A proline sat at the centre of the binding site on the target, a DUF7665 domain-containing protein from Actinomycetes. It ended a polar loop, just before a short strand and close to a set of nonpolar helical side chains. The binder was a nanobody of 121 residues.

Target sequence: MSDSEQTMSPGEARLRADLAGEAFMVGLQAEKWRNPLLEWPVLRIHVAVGDREFVRMRLLVDGYPSRAPGGQLWDDSSNSPQPVGKWPTGGTAGKVFRPDWSPPNQNAPYLPCDRAGLSTHPDWAHAIPDRAWNAARTIDFYLDEIYGELTDARLPTERAA

Starting binder sequence: EVQLLESGGGLVQPGGSLRLSCAASGFTLGDYFMSWVRQAPGKGPEWVSGITGDDGRTYYADSVKGRFTISRDNSKNTLYLQMNSLRAEDTAVYYCARGILIDTGFIFAYRGQGTLVTVSS

Backbone model:
Amino acid sequence: MSDSEQTMSPGEARLRADLAGEAFMVGLQAEKWRNPLLEWPVLRIHVAVGDREFVRMRLLVDGYPSRAPGGQLWDDSSNSPQPVGKWPTGGTAGKVFRPDWSPPNQNAPYLPCDRAGLSTHPDWAHAIPDRAWNAARTIDFYLDEIYGELTDARLPTERAA
Amino acid sequence: EVQLLESGGGLVQPGGSLRLSCAASGFTLGDYFMSWVRQAPGKGPEWVSGITGDDGRTYYADSVKGRFTISRDNSKNTLYLQMNSLRAEDTAVYYCARGILIDTGFIFAYRGQGTLVTVSS
Repeated sequence: MSDSEQTMSPGEARLRADLAGEAFMVGLQAEKWRNPLLEWPVLRIHVAVGDREFVRMRLLVDGYPSRAPGGQLWDDSSNSPQPVGKWPTGGTAGKVFRPDWSPPNQNAPYLPCDRAGLSTHPDWAHAIPDRAWNAARTIDFYLDEIYGELTDARLPTERAA
Repeated sequence: EVQLLESGGGLVQPGGSLRLSCAASGFTLGDYFMSWVRQAPGKGPEWVSGITGDDGRTYYADSVKGRFTISRDNSKNTLYLQMNSLRAEDTAVYYCARGILIDTGFIFAYRGQGTLVTVSS
């Protein structure tokens, strides 16, 4: 028996099943997200922004699904939080990735599906339950909430260097 | 349409080498996590190697680490697998896939029809 099979937590097993699920695969084929990379307890994934752009996210998924995923806007090349100047803007993006709230909360989305959102607003589970994380949710629910808020957003145009 | 076409399989002796190719069309290969997956007769699929989109980080299953090398040529939109020191247990149909990496399993949105590698003494 391999050591990885003997040490896999129920949470990791559940996440792997959800990543194999039809809803996640439909989102992958529709390019709502792409390039998932699971190195437990971290899921890196790209989420679509507007027309054909992608933001990179690092999701802390320890305690899945009892604990909500904790998302971060991330810079894969520097392996560090994405600087605010490179965040998506437009549409509702600024209400979700808020320069005044998100960086102190590890670049988290200000949403009831997210670990940081729920920990700072525990009332959201009762006030807006249809958008809140709970243990019956799947990773595609979380990603759909992010995707939906970024549909009308754009990434900033970068100057050389 | 996304299309993936594997080639380069064949019959080799143990200790021999082969280079597999995967020509991609309908998408920019360098933007995606790409993998090689193999399936031996009568067995389930086994993930072999992967390369991340953009920055090109490479990953290998323990069974092939040190013997196989994944690479890509973005100008030709082609993925490669260099296989050295081949063993009988490497006998399988090899698939090029666009998908995800999961340590104990894998999921891919697209794969080709595969290319057969037979390692026989």

At the start, binder I100 in the CDR3 loop lay against that proline, P36, and target L19. CDR1 ran along target E31, R34 and N35, while D54 in CDR2 paired with target R56. All structures and outcomes here were computed, and none was confirmed by experiment. Each mutant was compared with the parent sequence, meaning the best design up to that point.

## Mutant 1: D31Y

The D31Y mutant was predicted to bind far worse than the parent sequence. Binder D31 had made a backbone hydrogen bond to target N35. Tyrosine could in principle have kept that bond, but no reliable pose emerged, so the contacts left the loss unexplained. D31 was retained.

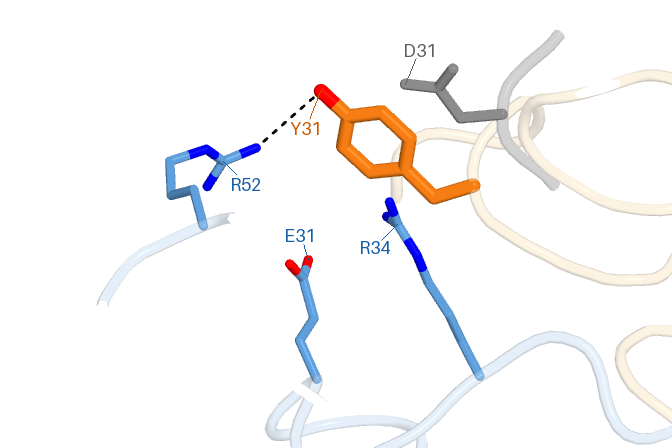
Binder substitution D31Y beside target E31, R34 and R52, with the old side chain gray, the new one orange and target residues blue. In every panel, a dashed line is a polar contact in that particular model; the text goes by what most predictions agree on, which may be fewer bonds.

## Mutant 2: Y32H and F33Y

Against the target, the Y32H/F33Y form performed far worse in the prediction. Binder Y32 had hydrogen-bonded to target E31 and leaned on R34, while binder F33 had covered target N35 and L37. The mutant could not be placed with confidence, and neither substitution could be singled out. Both were discarded.

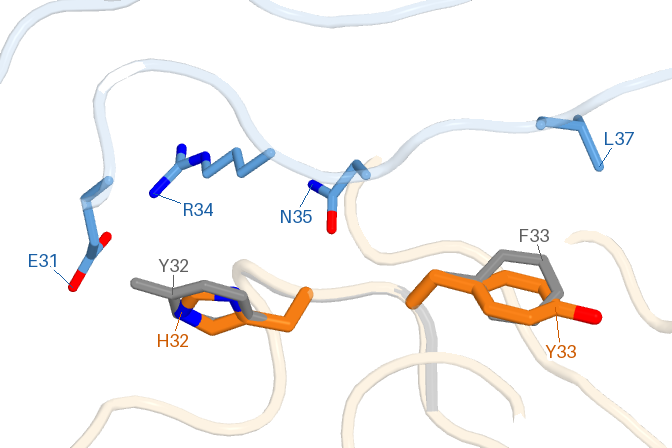
Y32H and F33Y, laid onto the parent's pose, near target E31, R34, N35 and L37.

## Mutant 3: I100Y and D103T

With I100Y and D103T, the binder was expected to be on a par with the parent sequence. Y100 kept contact with target P36 but lost L19. T103 gave up a salt bridge to target R16 but also removed a negative charge from beside target E12, and binder Y59 gained a hydrogen bond to target E39. Gains and losses may have cancelled, and the parent sequence stood.

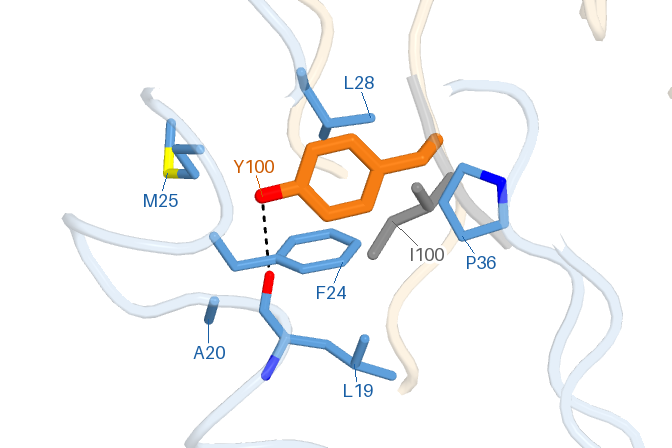
I100Y among target L19, F24, M25, L28 and P36.

## Mutant 4: F33I and D103T

The F33I/D103T mutant gained a great deal of predicted affinity. I33 preserved the contacts with target N35 and L37. Where D103 had paired with target R16, T103 hydrogen-bonded to the backbone of target L38, and binder L101 gained a main-chain bond with target P36.

Such backbone pairing suits the exposed edge of a strand. Since D103T had brought no gain alongside I100Y, the smaller residue at binder position 33 may have let CDR3 settle there, although neither substitution was tested alone. This mutant became the parent sequence.

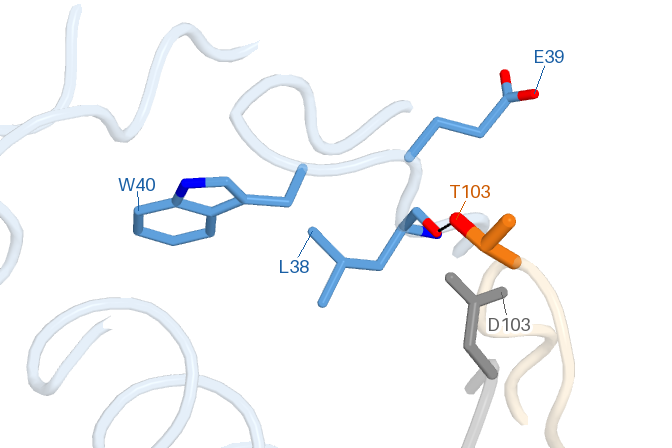
D103T beside target L38, E39 and W40, with the old binder laid onto the new pose.

## Mutant 5: Y59L and I100W

For Y59L with I100W, the computed strength of binding fell. Binder I100 had by now nestled among target L19, F24, M25, L28 and P36, of which tryptophan kept only P36. Binder L101 also lost a main-chain bond with target L38, whereas position 59 only grazed the target with either side chain. The indole was perhaps too large for this nonpolar patch. Neither substitution was kept.

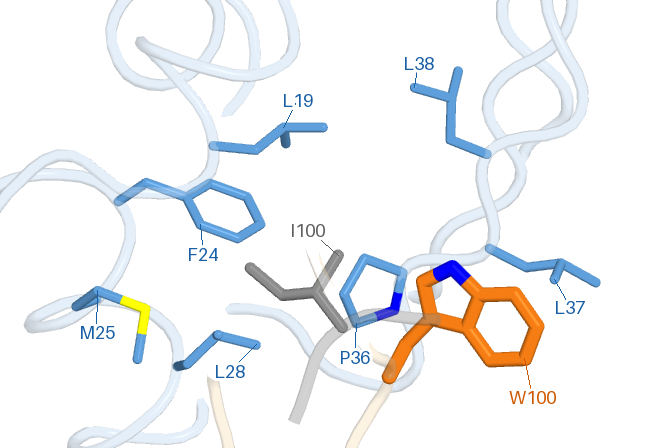
I100W with target L19, F24, M25, L28, P36 and L38.

## Mutant 6: Y32D, I107M and Y110F

The Y32D/I107M/Y110F mutant was modelled as binding far worse. D32 exchanged the tyrosine's hold on target E31 for a salt bridge to R34 and a hydrogen bond to N35. M107 lost target A20 and scarcely reached M25, and F110 let go of target Q29. The pose shifted, and binder I100 came away from target L19 and F24. The new polar contacts apparently could not repay the lost packing, and the mutant was set aside.

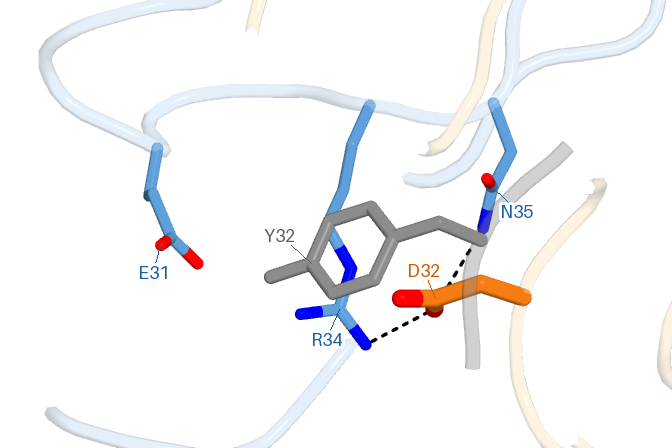
Y32D beside target E31, R34 and N35.

## Mutant 7: T104G

The T104G form performed better than the parent sequence in the prediction. Neither residue made lasting contact with the target, but neighbouring binder T103 gained a backbone hydrogen bond to target R16. Glycine allows backbone angles that threonine resists, so it may have eased the loop into place. T104G was carried forward.

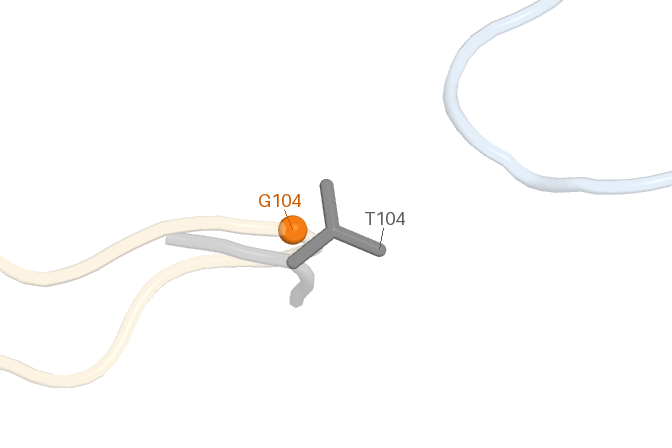
T104G, with no target residue near enough to be drawn.

## Mutant 8: I100W, L101I and Y110Q

I100W, L101I and Y110Q together were expected to make a much poorer binder. W100 touched target M25, L28 and P36 but lost L19 and F24. I101 still rested on target L37, yet lacked the leucine's main-chain bonds with P36 and L38. Binder Q110 and A109 both lost touch with target Q29. Bulk at position 100 or branching near the backbone at 101 may have disturbed the pairing. The parent sequence was unchanged.

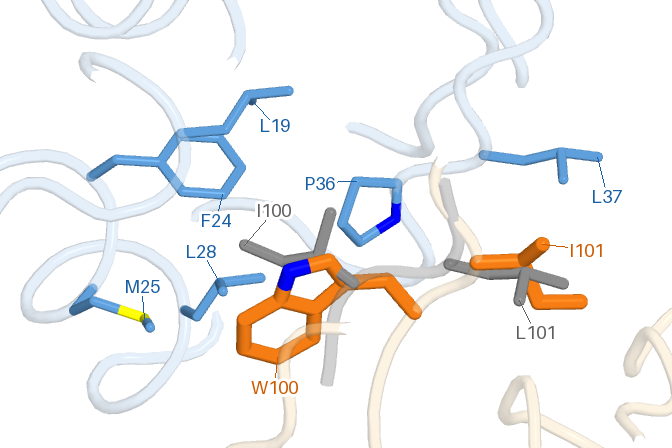
I100W and L101I near target L19, F24, M25, L28, P36 and L37.

## Mutant 9: I100V, L101A and I102D

With I100V, L101A and I102D, predicted binding weakened sharply. The shorter V100 and A101 no longer held the target's nonpolar patch or its strand. Binder I102 had lain against target R16 and L38, whereas D102 made only a backbone hydrogen bond to R16. New bonds from binder R57 and Y59 to target E39 seemed a poor exchange for the buried hydrocarbon, and the mutant was dropped.

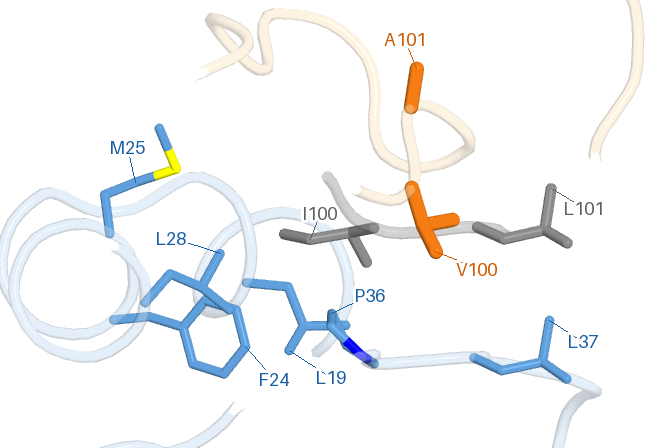
I100V and L101A near target L19, F24, L28, P36 and L37.

## Mutant 10: Y32H, I100Y and L101Y

The Y32H/I100Y/L101Y mutant was computed to bind far worse. Both new tyrosines found room: Y100 lay on the nonpolar patch and hydrogen-bonded to the backbone of target L19, and Y101 kept the main-chain pairing. However, H32 lost the hydrogen bonds to target E31 and R34, binder I33 left target L37, and the contacts with target Q29 disappeared. The cost may therefore have arisen on these flanks. None of the substitutions was adopted.

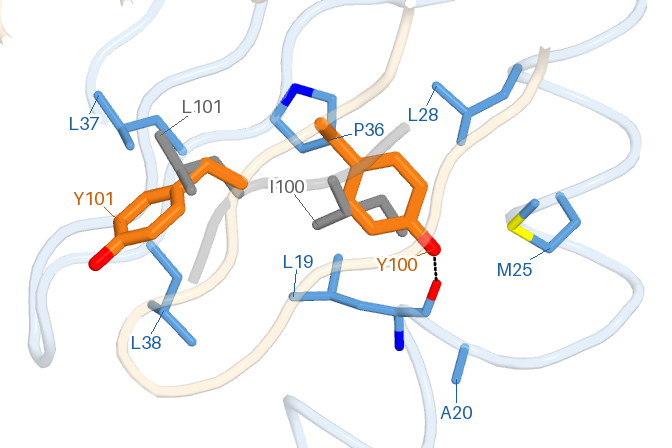
I100Y and L101Y with target L19, M25, L28, P36, L37 and L38.

## Mutant 11: D31E, T103D and F108A

The D31E/T103D/F108A mutant gained predicted affinity. The longer glutamate at binder position 31 reached target R34 in a salt bridge while keeping its backbone bond to N35. D103 again lay near the like charge of target E12, but it retained the backbone bonds with target R16 and L38 and hydrogen-bonded to the backbone of W40. Binder position 108 only brushed target M25, before and after.

The new polar bonds plausibly helped, though the contributions could not be separated. All three substitutions entered the parent sequence.

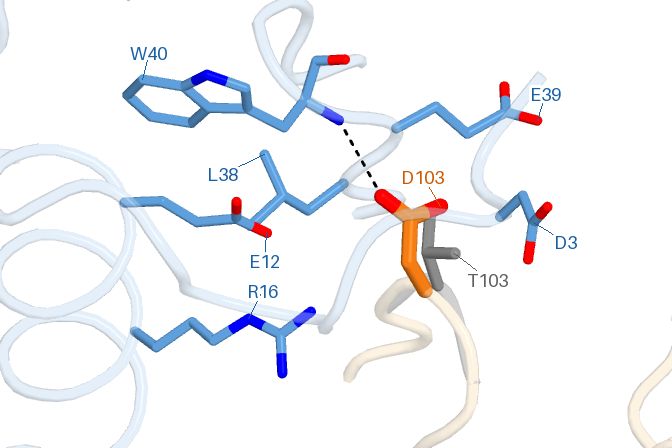
T103D among target E12, R16, L38, E39 and W40.

## Mutant 12: A109Y

Against the target, the A109Y form was predicted to perform worse. Alanine had made a backbone hydrogen bond to target Q29. Tyrosine instead bonded to the backbone of target L19 and lay on F24, M25 and L28. Meanwhile, binder I100 and I107 lost target M25, and binder Y110 lost target Q29. The ring appeared to compete with its own neighbours for surface they already covered, and A109 stayed.

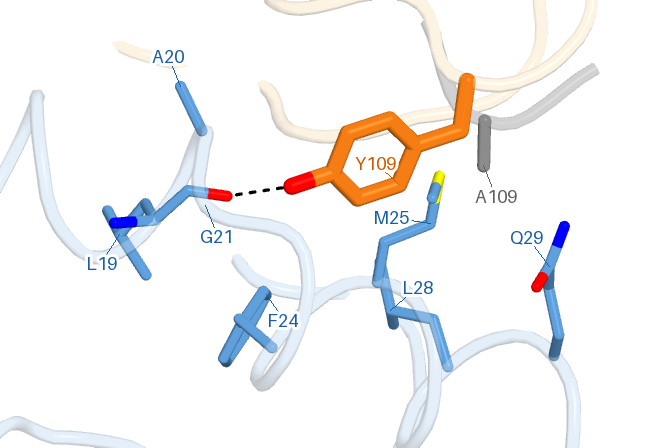
A109Y beside target L19, F24, M25, L28 and Q29.

## Mutant 13: D54R, L101Y and I107M

With D54R, L101Y and I107M, the binder was expected to be far poorer. In the parent sequence, D54 had formed a salt bridge with target R56, L101 had followed the strand, and I107 had covered target A20 and M25. An arginine facing R56 would probably be repelled, but without a dependable pose this remained conjecture. The mutant was not kept.

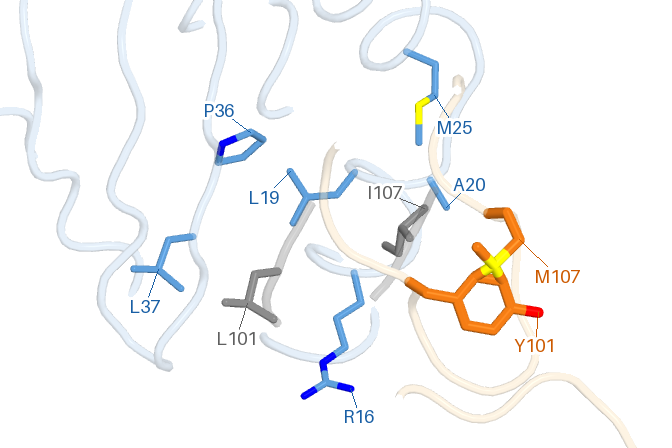
L101Y and I107M, laid onto the parent's pose, near target A20, M25, P36 and L37.

## Mutant 14: G99Y, I100L and I107N

The G99Y/I100L/I107N mutant suffered a large loss of predicted affinity. Binder G99 had just skimmed target P36, while I100 and I107 had covered the nonpolar helical residues. Crowding at the proline, or a polar amide against target A20 and M25, might have been responsible, but the modelled complex was too uncertain to tell. The parent sequence remained.

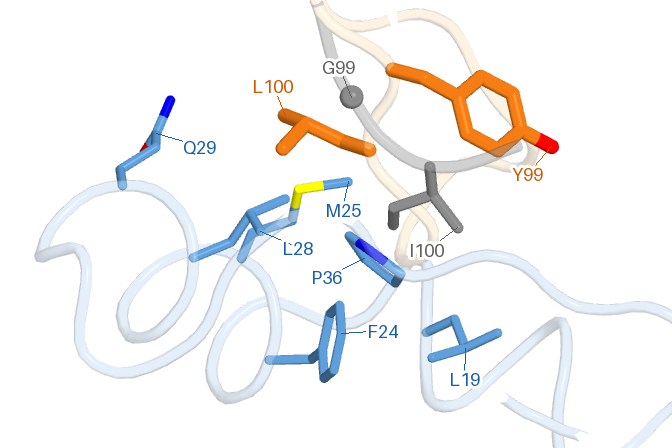
G99Y and I100L, laid onto the parent's pose, near target L19, F24, M25, L28 and P36.

## Mutant 15: Y32G, I102L and A108F

For Y32G, I102L and A108F, the modelled strength of binding shrank greatly. Glycine removed the ring that had engaged target E31 and R34, leucine reshaped the side chain lying on target R16 and L38, and phenylalanine returned to a marginal position near target M25. Loss of binder Y32 was a plausible cause, though no trustworthy pose was available to support it. The mutant was discarded.

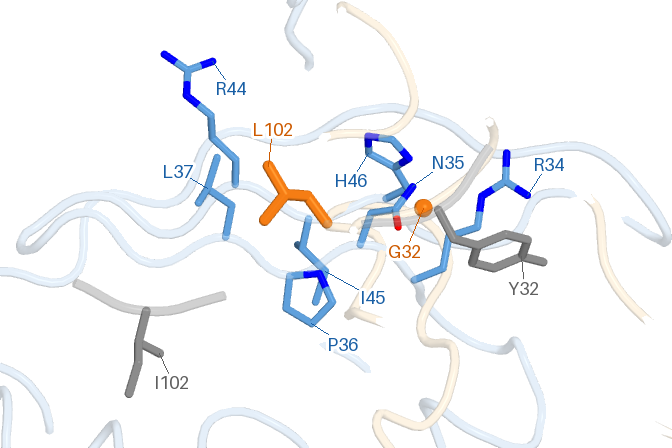
Y32G and I102L, laid onto the parent's pose, near target R34, N35, P36 and L37.

## What the predictions favoured

Mutant 11 was the best design overall and was predicted to bind far better than the start, with a confidently modelled interface. It carried D31E, F33I, T104G and F108A, with position 103 back at aspartate.

Final binder sequence: EVQLLESGGGLVQPGGSLRLSCAASGFTLGEYIMSWVRQAPGKGPEWVSGITGDDGRTYYADSVKGRFTISRDNSKNTLYLQMNSLRAEDTAVYYCARGILIDGGFIAAYRGQGTLVTVSS

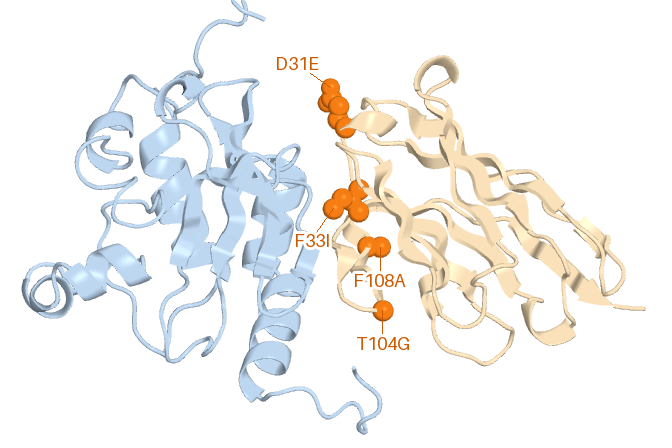
The whole final complex, with the target pale blue, the binder pale orange and the side chains that differ from the start as orange spheres.

The predictions favoured a CDR3 that combined aliphatic packing with backbone pairing. Binder I100 covered target L19, F24, M25, L28 and P36, supported by I102 on target R16 and L38 and by I107 on target A20 and M25. The main chain of L101 bonded to target P36 and L38, and either threonine or aspartate at binder position 103 could extend that pairing. Glycine was preferred to threonine at 104, and a small A109 beside Y110 maintained contact with target Q29.

Along the polar loop, the favoured binder offered glutamate at 31 to target R34, tyrosine at 32 and arginine at 98 to target E31, and isoleucine at 33 to target N35 and L37. Binder D54 matched target R56.

The predictions argued against tyrosine at binder positions 31 and 109, each tested alone. Every mutant that replaced Y32, L101 or I107, or put tryptophan at 100, also fared worse, though always in company with other substitutions. New contacts were generally disfavoured when they came at the expense of the existing nonpolar packing or main-chain bonds.